A binder for this site on a bacterial MEKHLA domain-containing protein had to cope with mixed chemistry. Helices, strands and loops placed nonpolar side chains close to charged groups and exposed backbone, and covering such a surface means paying for every polar group taken out of water.

The target sequence was: MTNNIQLPWQQETVIRHSLRLLRSFEYWTGRSLLYVNGSAQEIAQALFAAPFVLVSHGTEPDPIFNYGNRKALELWELSWQDFTKMPSRKTAEEVVQEERNRLLAETTSKGFSNFSGIRISSTGKRFYIKDGVVWNLLDENDQYCGQAAVYSNYEFML

The starting binder was a 124-residue nanobody: EVQLVESGGGVVQPGGSLRLSCAASGFLLQIADNYWYRQAAGIERELIASIEYNGKIDYVDSVKGRFTISRDNSENTMYLQMNSLRAEDTGLYYCAAKLKLYSHGSSASVKDYWGQGTLVTVSS

Backbone model:
């Protein structure tokens, strides 16, 4: 099945979204998420292969993931196709209310926030994220189009 | 602290123009749906213009072609340009915002915010 299907970074919609991820991160944080030069497709490929976990979702009331890079797919133990059909709410344990409130306040006032928390893979493995970043996504017209998260520090839990 | 503060109201002759501003603090208008409402004496508040988070703009028929809503994300401010004003445009003008809150890993929750209003009087 997948042998005749474009890889994520070969699809025009995913390439465009990859550029949004990078541009939006820099817009809000003032920092570059990934230093890479090349064509849009080469940049999308580098982002997909990057040594951090990167995920995003849209603006639906019950948001569905619309991107997961290689590390994300490995961590959640899902194919691209299955990951991009999964509601974001199914991957998180309850967060402490104080931390949830801080995250909401910062993302709505600053456009990004740091976070930590427990996530659950499709096979029930729990892992704790340290020092993640969440930020609001902007499209090519600077219109809000979702939210993304990135992290490289995580530990599996029993 | 979240605030929406309207300004730019005043007294103007029929056919005149005014530009209302709505400055937001404590949240980004860019990620919200934003609205202008007006309220004339003795009637209920009416929605007159909107600009959604994705840039979609709508107007009620009575103001189409005369009023223009816009948003300046760098100033975190929304505007209502009102041209060809009529006596029936007299009222208290409010800005409002509807914000979907995401905590990544949950469904969205919604909060509404309202300003205090700015008075527009159209009289000869």
């Amino acid at each position: 099945m997948t042998n005749n299907i474009q890889l994520p970074w070969q699809q025009e919609t995913v390439i465009r979204h990859s550029l949004r991820l990078l541009r939006s991160f820099e817009y809000w944080t003032g920092r570059s998420l990934l230093y890479v030069n090349g064509s849009a497709q080469e940049i999308a490929q580098a982002l997909f292969a990057a040594p951090f976990v990167l995920v995003s979702h849209g603006t639906e009331p019950d948001p569905i993931f619309n991107y997961g890079n290689r590390k994300a797919l490995e961590l959640w133990e899902l194919s691209w196709q299955d990951f991009t059909k999964m509601p974001s709410r199914k991957t998180a344990e309850e967060v402490v209310q104080e931390e949830r409130n801080r995250l909401l306040a910062e993302t709505t006032s600053k456009g990004f926030s740091n976070f930590s928390g427990i996530r659950i893979s499709s096979t029930g493995k729990r892992f704790y994220i340290k020092d993640g970043v969440v930020w609001n996504l902007l499209d090519e017209n600077d219109q809000y189009c979702g939210q993304a998260a990135v992290y490289s520090n995580y530990e599996f839990m029993l | 602290e979240v605030q929406l503060v309207e300004s730019g109201g005043g007294v103007v002759q029929p056919g005149g123009s005014l530009r209302l501003s709505c400055a937001a603090s404590g949240f980004l208008l860019q990620i919200a749906d934003n609205y202008w409402y007006r309220q004339a004496a003795g009637i209920e508040r009416e929605l007159i213009a909107s600009i959604e988070y994705n840039g979609k703009i709508d107007y009620v028929d009575s103001v189409k072609g005369r009023f223009t809503i816009s948003r300046d994300n760098s100033e975190n401010t929304m505007y209502l340009q009102m041209n060809s004003l009529r006596a029936e445009d007299t009222g208290l003008y409010y800005c409002a915002a509807k914000l979907k809150l995401y905590s990544h890993g949950s469904s969205a929750s919604v909060k509404d915010y309202w300003g205090q209003g700015t008075l527009v009087t159209v009289s000869s």

All the structures and outcomes here came from computation, and none was checked at the bench. Numbering runs sequentially along each chain, with no antibody scheme.

In the starting model, the nanobody's CDR1 lay against target Trp28, Thr108 and Ser109 and reached Leu138, Asp142 and Tyr144. CDR2 met target Thr59, Gln143 and Tyr144. CDR3 spanned the target loop around Thr59, the helix carrying Arg100 and Leu104, and a stretch of strand surface. Each design below made one swap in the best design so far and was compared with it.

The first swap was Gly55Tyr in CDR2, where the glycine backbone had hydrogen-bonded to target Gln143. This design was predicted to bind much more weakly than the start, and it had no reliable bound arrangement. Glycine can adopt backbone angles that are costly for other residues, so tyrosine may have strained the turn or simply lacked room.

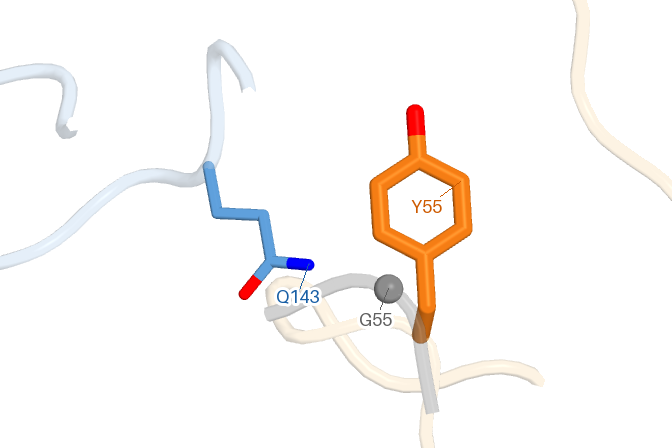
Gly55Tyr beside target Gln143, with the old side chain in gray, the new one in orange and target residues in blue. The close-ups each come from a single predicted structure, whose polar contacts are dashed; the text follows the consensus of the predictions, so the two can differ.

Ser107Gly, in CDR3, removed a side chain that had only grazed target Pro61, Asp62, Pro63, Arg89 and Arg100. The prediction was for far weaker binding, with the nanobody's placement uncertain. Such light contacts hardly explained the loss, although glycine might have made the loop too flexible.

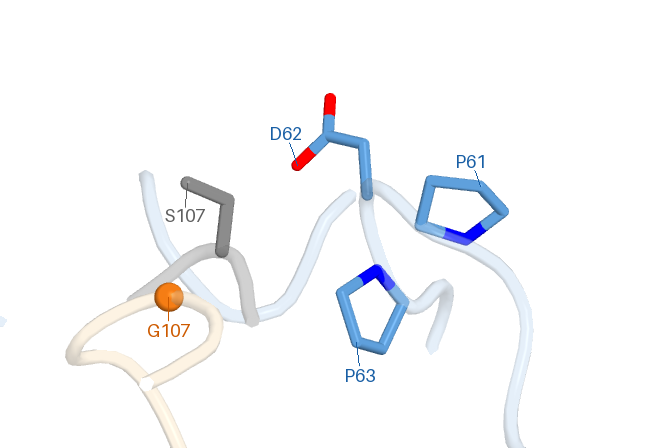
Ser107Gly near target Pro61, Asp62 and Pro63.

Ser107Arg put a long, positive side chain in place of the same lightly engaged serine, near target Asp62. It too was predicted to bind much more weakly, and no trustworthy contacts emerged. A nearby acid does not guarantee a salt bridge: arginine may have been too bulky, or been repelled by target Arg89 and Arg100.

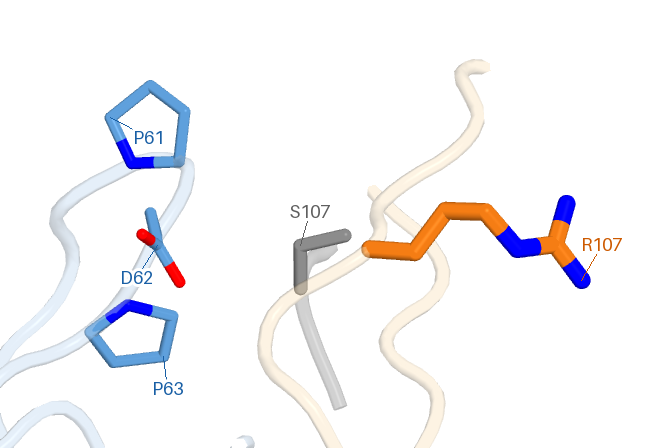
Ser107Arg overlaid on the earlier pose, with target Pro61, Asp62 and Pro63.

In CDR1, Gln30Leu replaced a glutamine that had rested on target Leu138 and hydrogen-bonded to the backbone of Asp142. Modelled binding was far weaker, and the complex was poorly defined. Leucine could in principle keep a nonpolar contact, but its side chain cannot hydrogen-bond, which suggested that the amide mattered.

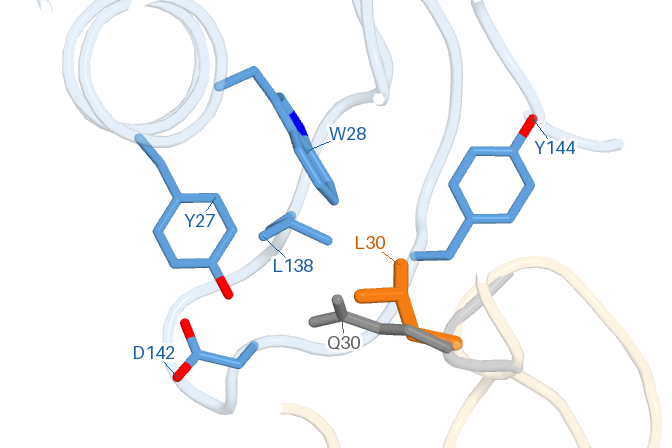
Gln30Leu overlaid on the earlier pose, with target Trp28, Leu138 and Asp142.

Lys100Ser shortened a CDR3 residue that had donated a hydrogen bond to the backbone of target Thr59. The design was predicted to bind much more weakly and could not be placed with confidence. Serine probably lacked the reach for that bond, and it also removed a charge.

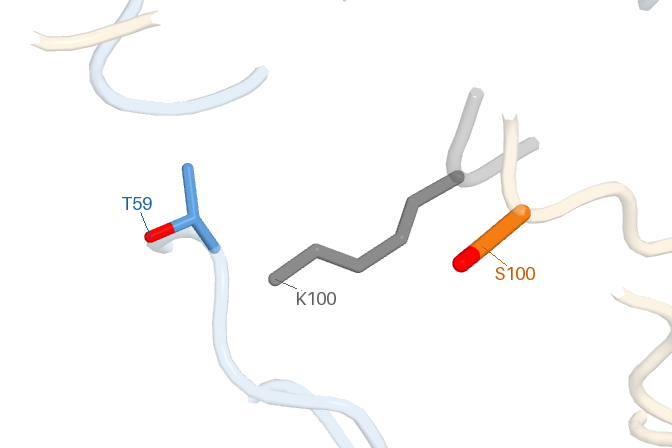
Lys100Ser overlaid on the earlier pose, with target Thr59.

Still working from the start, Ser103Asp changed a CDR3 serine that had hydrogen-bonded to target Arg100 and lain against both Arg100 and Leu104. This one was predicted to bind more tightly. The aspartate stayed against target Arg100 and formed a salt bridge with it. Elsewhere, binder Tyr102 gained contact with target Gln147, while binder His104 lost target Ala149 and binder Gly105 lost its backbone hydrogen bond to target Ser88. The charge pair apparently outweighed those losses, and Asp103 was carried forward.

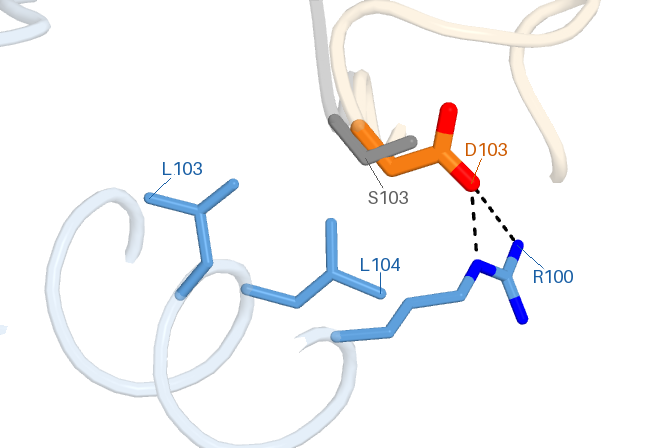
Ser103Asp with target Arg100, Leu103 and Leu104.

On that background, Gln30Ile put a branched hydrocarbon where glutamine had touched target Leu138 and bonded to the Asp142 backbone. Binding was predicted to be far weaker than for the best design so far, with no dependable pose. Like leucine, isoleucine had no polar group to offer the backbone, a plausible shared cause.

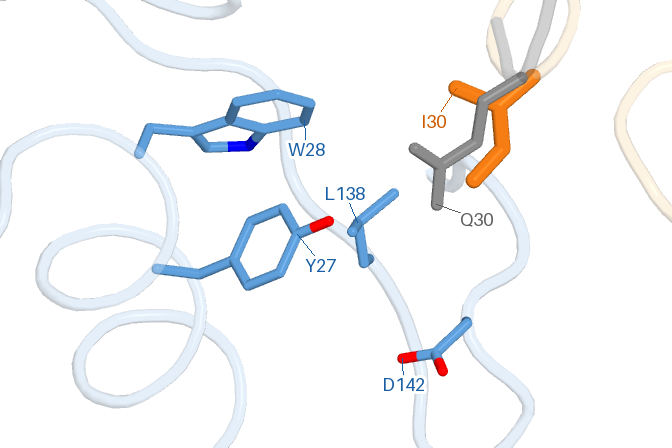
Gln30Ile with target Tyr27, Trp28, Leu138 and Asp142.

Ser107Val altered the CDR3 serine that now sat at the fringe of target Pro61, Asp62 and Arg89. The resulting design was predicted to bind more tightly. Valine settled against target Asp62, and binder His104 gained a hydrogen bond to target His57. A compact, beta-branched residue may have filled a small gap and steadied the loop, avoiding both the freedom of glycine and the bulk of arginine. Val107 joined Asp103 in the best design so far.

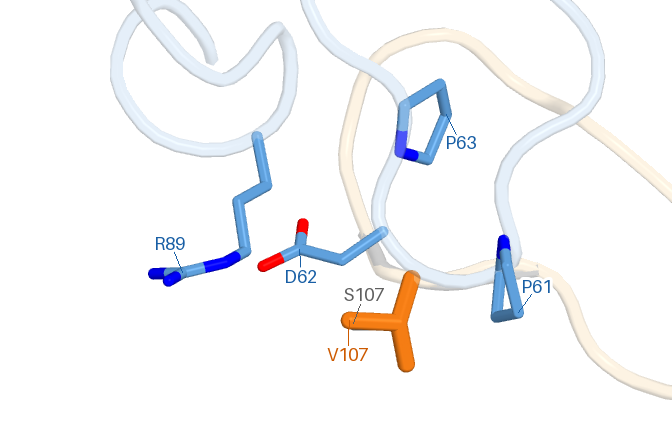
Ser107Val with target Pro61, Asp62, Pro63 and Arg89.

Gly26Ala added a methyl group in CDR1, where glycine had only brushed target Thr108 and Ser109. The nanobody was predicted to bind much more weakly, and its position became uncertain. The contacts did not account for this; perhaps CDR1 needed a backbone shape that glycine adopts easily.

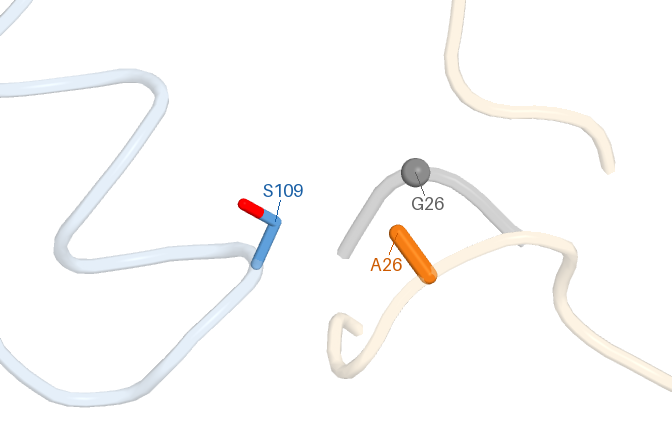
Gly26Ala overlaid on the earlier pose, with target Ser109.

Tyr102Arg exchanged a CDR3 residue that had nestled against target His57, Thr59, Pro63 and Gln147 and hydrogen-bonded to the backbone of Thr59 and Glu60. Far weaker binding was predicted, without a convincing complex. Arginine has plenty of hydrogen-bond donors, but its flexible, charged chain was probably a poor substitute for a rigid ring that both filled space and positioned a hydroxyl.

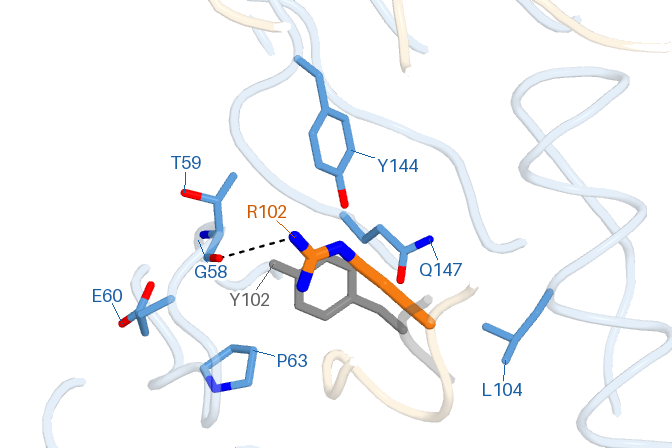
Tyr102Arg with target Thr59, Glu60, Pro63, Tyr144 and Gln147.

Tyr102Thr kept a hydroxyl at that position but removed the ring that had lain along the target's Thr59 loop. This design was also predicted to bind much more weakly. Threonine made only glancing contact with target His57, Pro63, Leu104, Tyr144 and Gln147, and the hydrogen bonds to the backbone were gone. It was presumably too short to do either of tyrosine's jobs.

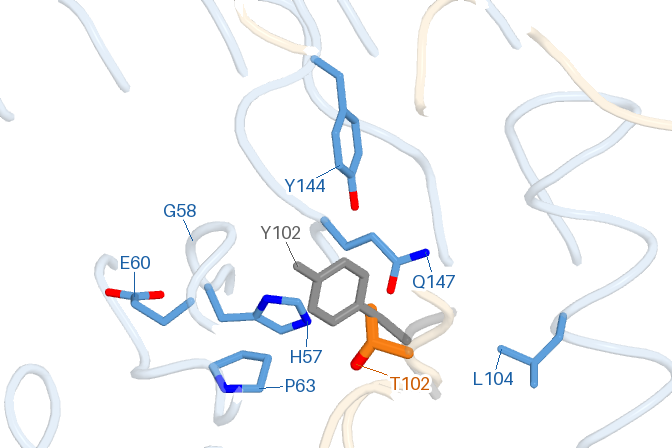
Tyr102Thr with target His57, Glu60, Pro63, Tyr144 and Gln147.

Leu28Val trimmed a CDR1 leucine that had touched target Trp28, Thr108 and Ser109 and shared a backbone-to-backbone hydrogen bond with Thr108. The design was predicted to bind more weakly. Valine kept that bond and the contacts with Trp28 and Ser109, but no longer packed against Thr108. Binder Gln30 gained a hydrogen bond to target Tyr27, which seemingly did not make up for the shorter reach.

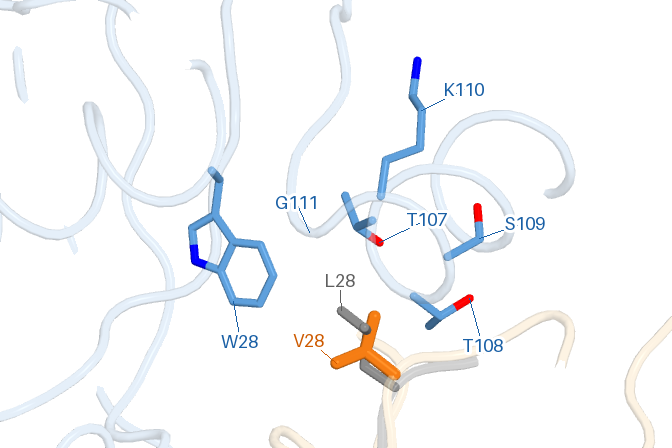
Leu28Val with target Trp28, Thr108 and Ser109.

Gln30Tyr introduced an aromatic ring where glutamine had linked target Leu138 and the Asp142 backbone. Predicted binding was much weaker, and the model gave no clear interface. Tyrosine can donate a hydrogen bond, so polarity alone seemed insufficient. Together with leucine and isoleucine, it pointed to a need for a slender side chain with a donor at the proper distance.

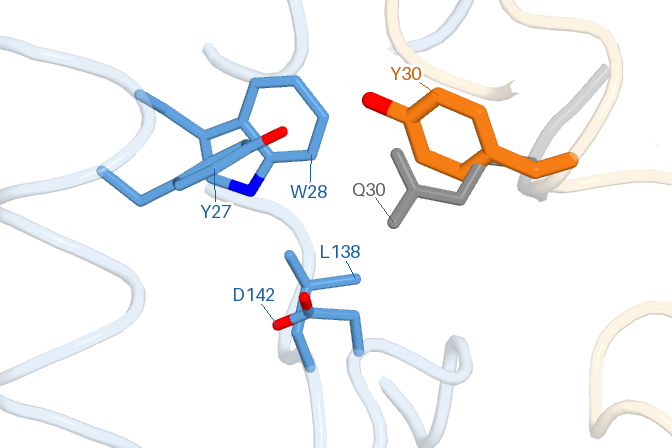
Gln30Tyr overlaid on the earlier pose, with target Tyr27, Trp28, Leu138 and Asp142.

Leu28Ser placed a small polar residue where leucine had covered target Trp28, Thr108 and Ser109. It was predicted to bind far more weakly, leaving no reliable contacts to inspect. The order of leucine, then valine, then serine was consistent with this patch rewarding nonpolar surface.

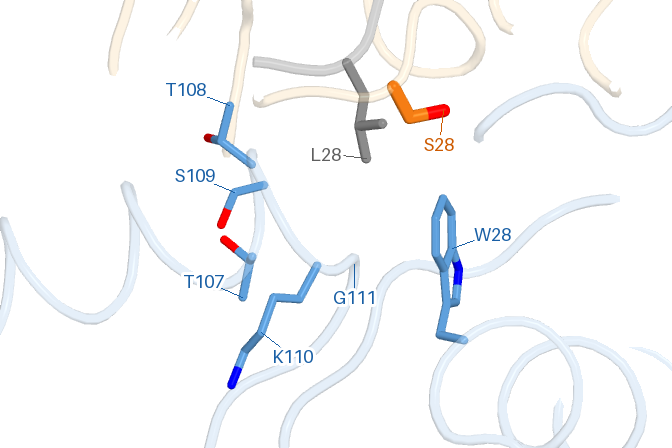
Leu28Ser with target Trp28, Thr108 and Ser109.

Gly55Tyr came up again, now alongside Asp103 and Val107, with the glycine backbone still bonded to target Gln143 beforehand. Once more the design was predicted to bind much more weakly and lacked a well-defined pose. The gains in CDR3 did not rescue what was probably a local problem in CDR2.

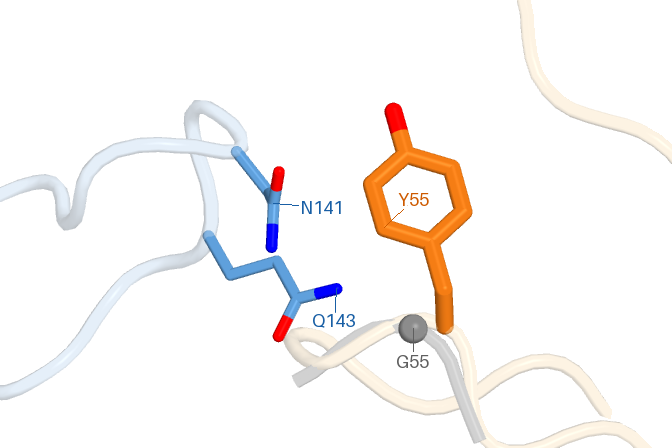
Gly55Tyr with target Asn141 and Gln143.

Val107Lys put a positive charge in place of the valine that had leaned on target Asp62. The model predicted far weaker binding. Lysine found no consistent partner on the target, and the hydrogen bond from binder His104 to target His57 disappeared. As with arginine, a long cation seemed ill suited to a position that called for a compact fit.

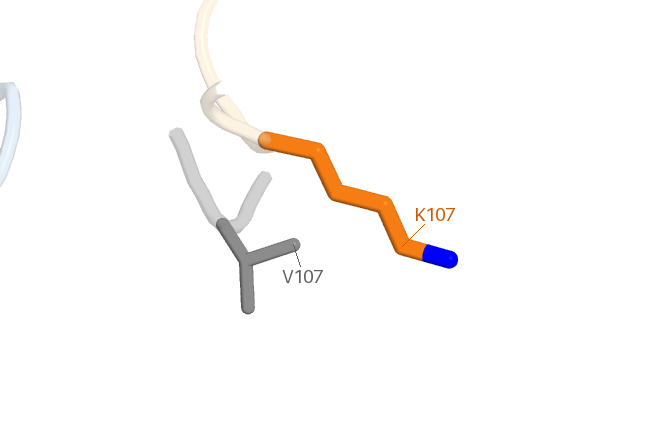
Val107Lys with the old binder overlaid on the new pose and no target residue close enough to draw.

His104Phe changed a CDR3 histidine that had both touched and hydrogen-bonded to target His57. This design was predicted to bind more tightly. Phenylalanine gave up the hydrogen bond but contacted target Val55, His57, Phe65, Val134, Gln147, Ala148 and Ala149, while binder Tyr102 lost its contact with Gln147. Most of those target residues lay in strands and most were nonpolar, so burying a hydrophobic ring there was probably worth more than the polar bond. Phe104 was kept.

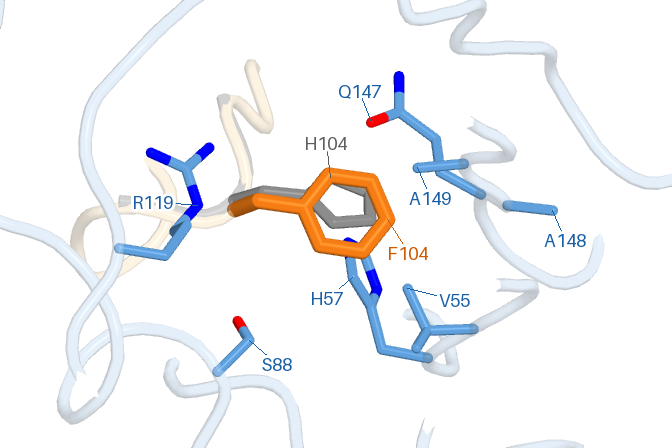
His104Phe with target Val55, His57, Gln147, Ala148 and Ala149.

The best design overall combined Ser103Asp, His104Phe and Ser107Val, all in CDR3. It was predicted to bind much more tightly than the start, with a confidently modelled interface.

Its sequence was: EVQLVESGGGVVQPGGSLRLSCAASGFLLQIADNYWYRQAAGIERELIASIEYNGKIDYVDSVKGRFTISRDNSENTMYLQMNSLRAEDTGLYYCAAKLKLYDFGSVASVKDYWGQGTLVTVSS

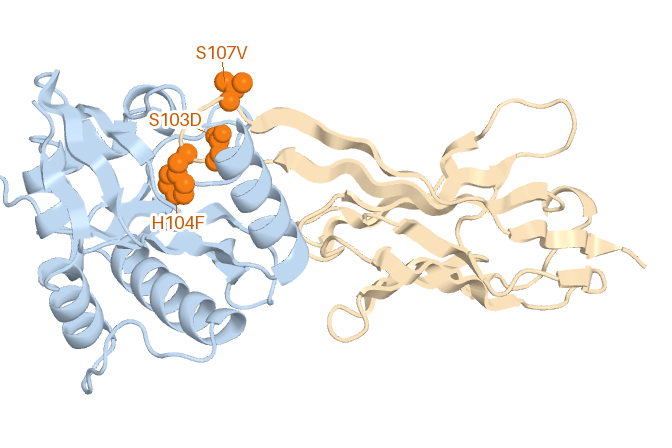
The whole final complex, with the target pale blue, the binder pale orange and side chains that differ from the start as orange spheres.

For a binder to this target, the predictions favored a CDR3 that matched each patch with its own chemistry. That meant an acid at binder position 103 for target Arg100, a hydrophobic aromatic ring at 104 for the strand surface around target Val55 and Ala149, and a compact, branched residue at 107 against target Asp62. Binder Tyr102 and Lys100 held the target's Thr59 loop through hydrogen bonds to its backbone, with the tyrosine ring adding broad contact. Outside CDR3, the models preferred a full-length leucine at 28 for target Trp28 and Thr108, glutamine at 30 for the backbone of target Asp142, and glycine at 26 and 55.

The predictions argued against glycine or long positive side chains at 107, shortening the residues at 28, 100 or 102, and trading the ring at 102 for arginine. They also disfavored aliphatic or bulky aromatic replacements at 30, and adding side chains at 26 or 55, even where the glycine seemed to touch very little.